Student: The target is a DJ-1/PfpI domain-containing protein: MATAHVYLAPGFEEVEFVSIVDVLRRGGVFVSTIALDDELAVEGAHGIVIRADLPFSAVDGELADAIVLPGGGPGTQALAASAGLADRLRVHLAAGRRLAAVCAAPTVLARAGVLDGKAATCFPGCEPVLAEHGATVSTYQVVTDGLVTTSRAAGTSGLFALEVLRLLAGDARALEVGRAMLYL

The starting minibinder is: MSENTVLVNVLLAVTTDGVRLVALVQIEIDVDDIEQSLEDARKALAEELGVSPDTVSLPSPEQMRKALQ

Tutor: All structures and binding outcomes here are computed predictions, not measurements.

Student: In the binder, A23 rests against target Q141, while K66 has no steady contact. Might the A23→Y + K66→S variant be expected to bind more poorly?

Tutor: Yes, poorer binding is expected. No reliable bound structure emerges, and neither mutation can be blamed alone.

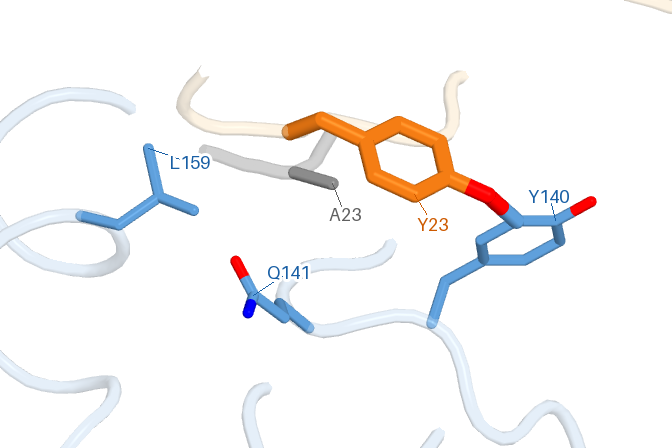
A23→Y is shown with the old side chain gray, the new one orange, and target Y140, Q141 and L159 blue. Dashes in these pictures mark polar contacts in a single prediction; a bond that most other predictions lack is treated as absent in the text.

Student: V19, on the binder's second strand, touches target A119 and D145. Would V19→Y likely compromise the hold?

Tutor: Yes, a looser hold is predicted. The binder's placement becomes uncertain, perhaps because the ring is too bulky here.

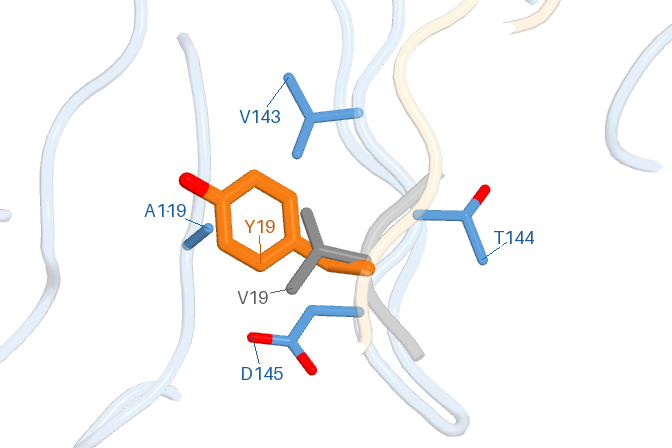
V19→Y is shown near target A119 and D145.

Student: Binder R20 pairs its backbone with target T144, forms a salt bridge with E163 and lies against the like-charged R166. I'm curious whether R20→F + A23→G, which also removes the methyl touching target Q141, leaves the target bound more firmly.

Tutor: No, less firmly, by prediction, and with no dependable structure. Losing the salt bridge or loosening the strand with glycine could each contribute.

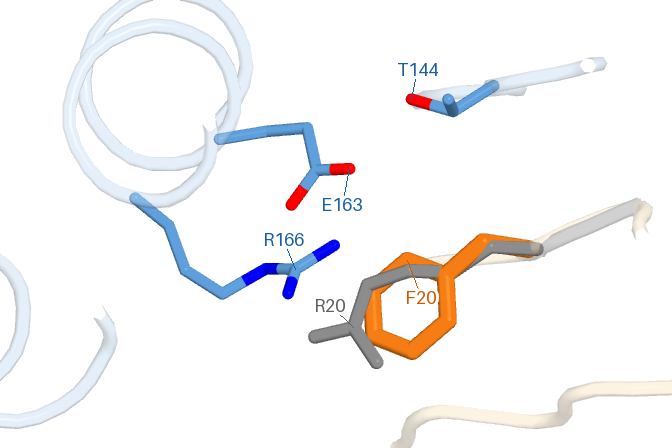
R20→F is shown near target T144, E163 and R166.

Student: Binder L21 lies against target Y140 and V143. Any binding benefit from L21→W?

Tutor: None, it's a predicted liability. The new contacts are unclear, though tryptophan may be too large. The starting sequence remains the working design.

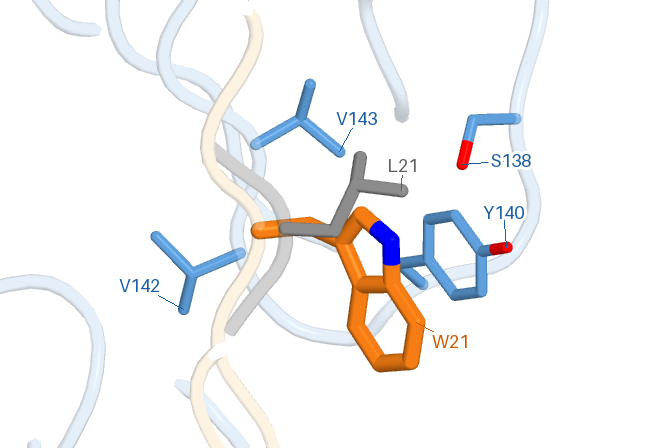
L21→W is shown near target Y140 and V143.

Student: Consider K66→L + A67→I in the binder's second helix, where K66 lacks a steady partner and A67 grazes target R179. Does it raise, lower or preserve binding?

Tutor: It roughly preserves predicted binding, so neither is kept. L66 brushes target R179, while I67 meets target L175 and R179 and hydrogen-bonds to the latter through its backbone. Added contact need not mean better binding.

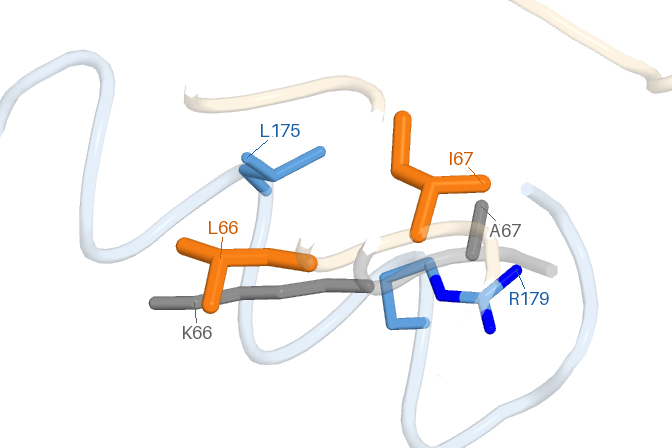
K66→L + A67→I is shown near target L175 and R179.

Student: If the binder carried A23→Q, replacing the alanine against target Q141, would binding get stronger?

Tutor: Yes, it is predicted to strengthen, and Q23 enters the working design. It still touches target Q141 and adds a hydrogen bond to that residue's backbone, which may help secure the strand.

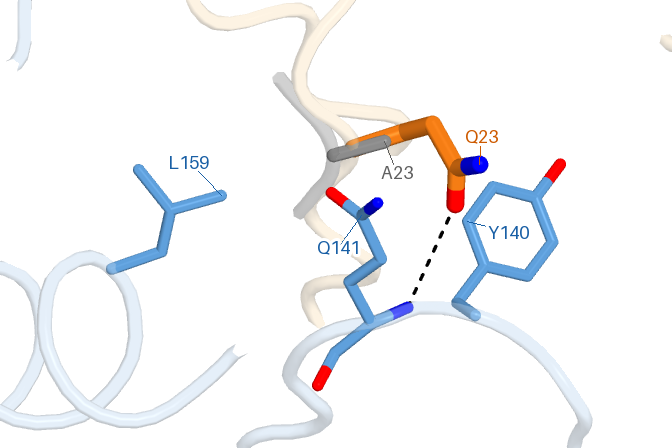
A23→Q is shown near target Y140 and Q141.

Student: Might R20→L, giving up the salt bridge to target E163, be expected to bind more poorly?

Tutor: Yes, far poorer binding is expected. No convincing complex forms in the model, which suggests that a hydrophobic side chain cannot stand in for this charge pair.

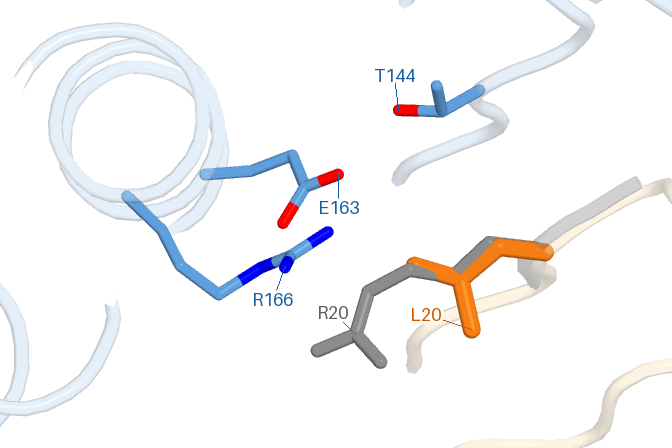
R20→L is shown near target E163 and R166.

Student: L49, in the binder's first helix, just brushes target Y140. Would L49→V likely compromise the hold?

Tutor: Unlikely; the predicted hold stays about the same, and L49 remains. Valine's contact is equally faint, so this position seems peripheral.

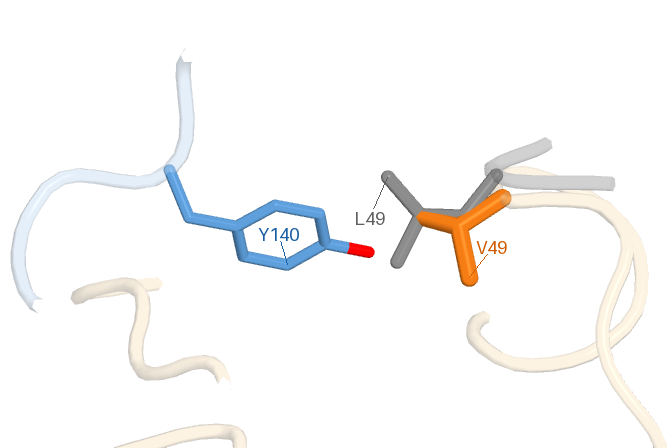
L49→V is shown near target Y140.

Student: L11, on the binder's first strand, now touches target L184, and V19 still meets target A119 and D145. I wonder whether L11→Q + V19→S binds more firmly than the working design.

Tutor: No, less firmly, as modelled. Q11 meets target L159 instead, and S19 only skims target A119, T144 and D145. Lost hydrophobic packing is a plausible cause, at either position or both.

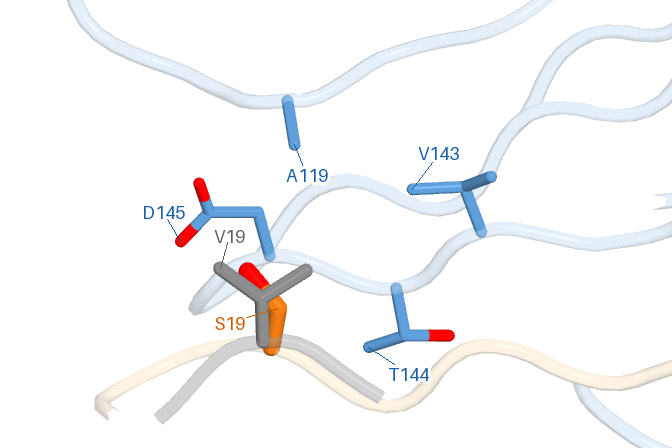
V19→S is shown near target A119, T144 and D145.

Student: Any binding benefit from L21→E, putting a charge where leucine meets target Y140 and V143?

Tutor: Yes, a predicted benefit, and E21 joins the working design. It keeps both contacts and hydrogen-bonds to target S138. Its carbon stem probably supplies the packing while its tip finds a polar partner.

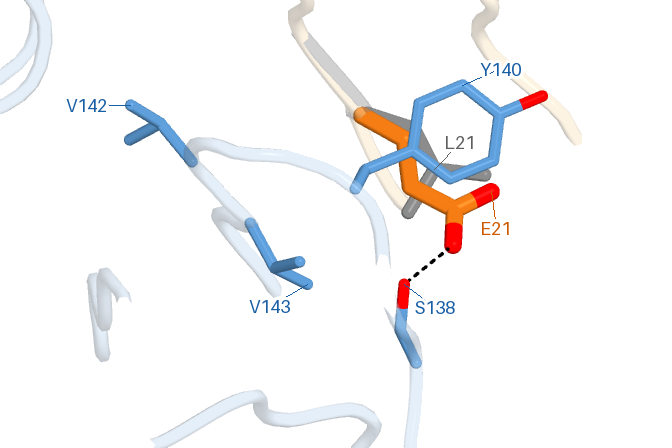
L21→E is shown near target S138, Y140 and V143.

Student: Consider E21→Q, neutralizing that side chain beside target S138, Y140 and V143. Does it raise, lower or preserve binding?

Tutor: It preserves it in the prediction, and E21 stays. Glutamine makes the same contacts, suggesting that the hydrogen bond matters more than the charge.

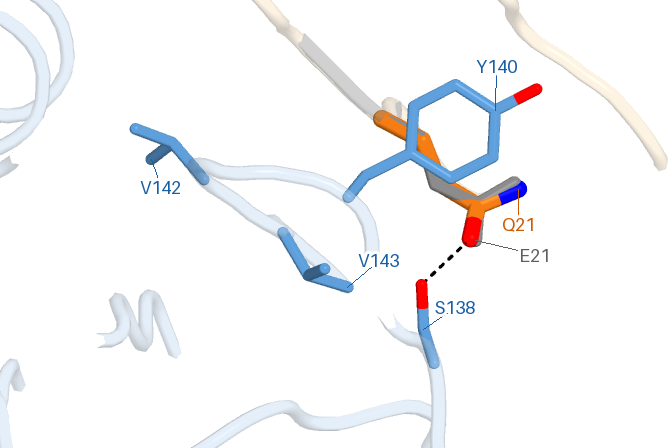
E21→Q is shown near target S138, Y140 and V143.

Student: R20 still bridges to target E163. If the binder carried R20→L in this round, with E21 in place, would binding get stronger?

Tutor: No, it is predicted to weaken greatly. L20 keeps the backbone bond to target T144 but loses E163 and R166, and binder Q63 leaves target L175. Backbone pairing apparently cannot make up for arginine's side chain.

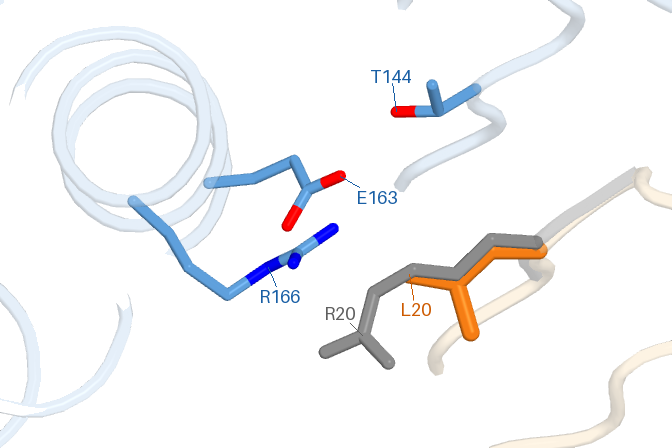
R20→L is shown near target T144, E163 and R166.

Student: E21 contacts target S138, Y140 and V143, and binder V22 pairs its backbone with target Q141 and V142. Might E21→W + V22→W be expected to bind more poorly?

Tutor: Yes, much poorer binding is expected, with no trustworthy placement. The large rings may obstruct strand pairing, though this round cannot separate their effects.

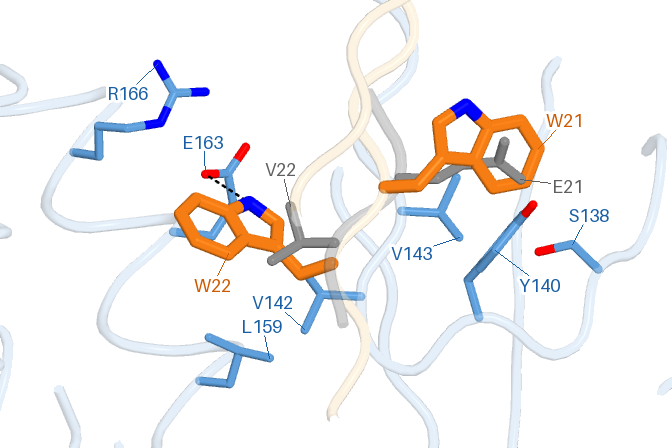
E21→W + V22→W is shown near target Y140, V142, V143 and L159.

Student: Would R20→E, reversing the charge beside target E163 and R166, likely compromise the hold?

Tutor: Yes, severely, according to the prediction. E20 keeps the backbone bond to target T144 and bridges to R166, but sits close to the negative E163. Elsewhere, binder N9 gains contact with target L184, and binder V14 loses target Y140. Pairing with E163 seems more valuable than pairing with R166.

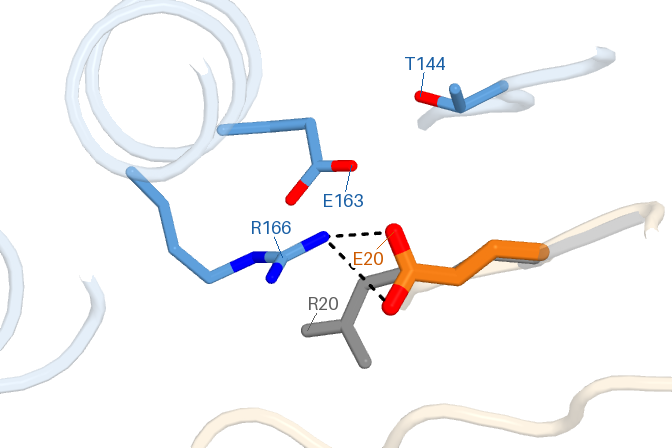
R20→E is shown near target T144, E163 and R166.

Student: L11 currently touches target L159 and L184, while A67 has no steady partner. I'm curious whether L11→I + A67→Q leaves the target bound more firmly.

Tutor: Yes, far more firmly, by prediction, and both enter the working design. I11 retains those leucine contacts, Q67 lies against target R179 and L184, and binder V22 gains packing with target V142 and L159. Isoleucine may suit the strand, and glutamine reaches farther than alanine, but neither mutation can take sole credit.

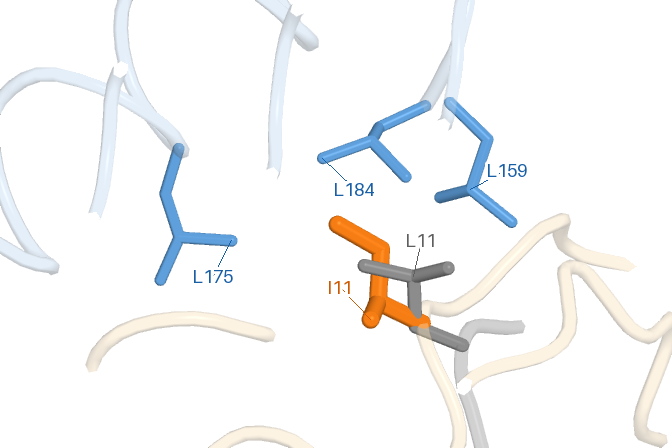
L11→I is shown near target L159, L175 and L184.

Student: V22 now nestles against target V142 and L159, and K66 leans on target R179 despite their like charges. Any binding benefit from V22→W + K66→D?

Tutor: None, it's a large predicted liability. W22 keeps valine's contacts and adds packing and a hydrogen bond with target E163, while D66 has no steady partner. Binder I11, Q63 and Q67 lose their packing with target L159, L175 and R179, respectively. The ring may wedge the surfaces apart, though aspartate could also be responsible.

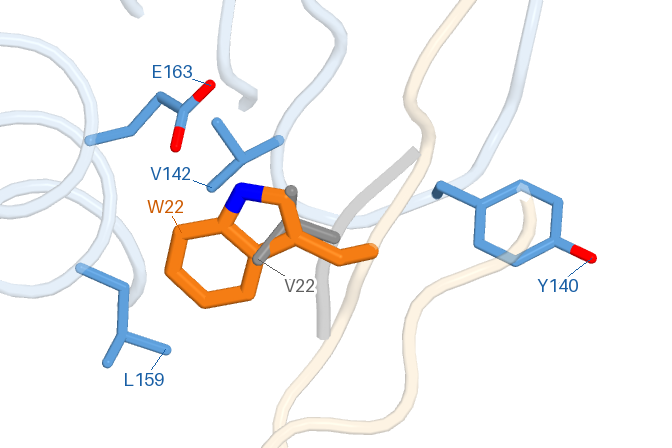
V22→W is shown near target V142, L159 and E163.

Student: Consider Q23→D, where glutamine now touches target Y140 and Q141 without its earlier hydrogen bond. Does it raise, lower or preserve binding?

Tutor: It preserves predicted binding, so Q23 stays. D23 keeps both contacts and hydrogen-bonds to the backbone of target Q141. Either polar side chain seems to fit.

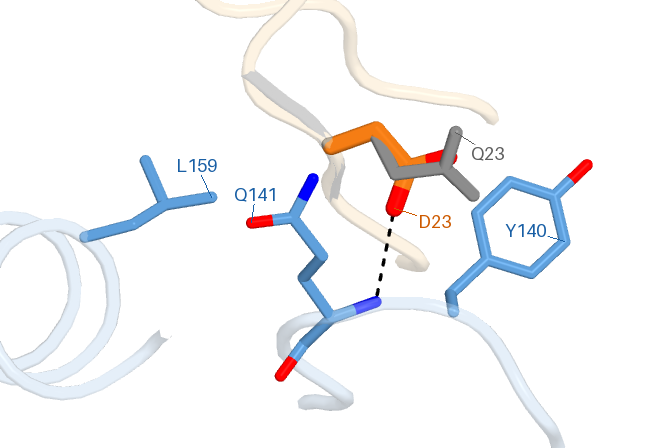
Q23→D is shown near target Y140 and Q141.

Student: Which design ranks best overall?

Tutor: The one carrying L11→I + L21→E + A23→Q + A67→Q, predicted to bind far better than the start: MSENTVLVNVILAVTTDGVREVQLVQIEIDVDDIEQSLEDARKALAEELGVSPDTVSLPSPEQMRKQLQ

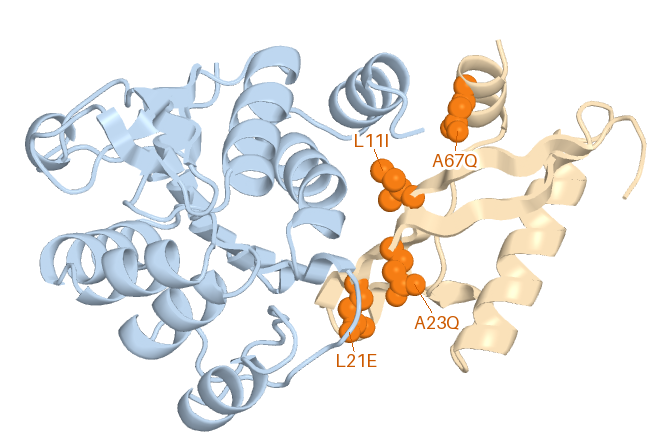
The final complex is shown with the target pale blue, the binder pale orange, and side chains that differ from the start as orange spheres.

Student: What does this target want from a binder?

Tutor: The predictions favor a binder strand whose backbone, at positions 20, 22 and 24, bonds to target T144, V142 and Q141. Along it, they favor arginine at 20 to pair with target E163, glutamate or glutamine at 21 to reach target S138, and glutamine or aspartate at 23 beside target Q141.

Compact hydrophobic residues appear to suit binder positions 11, 19 and 22. Isoleucine at 11, against target L159 and L184, is favored together with glutamine at 67, against target R179 and L184.

The predictions argue against hydrophobic or acidic replacements for R20, and against large aromatic rings at 19 and 21. Rings at 22 and 23, and polar residues at 11 and 19, also look risky, though that evidence comes only from paired mutations.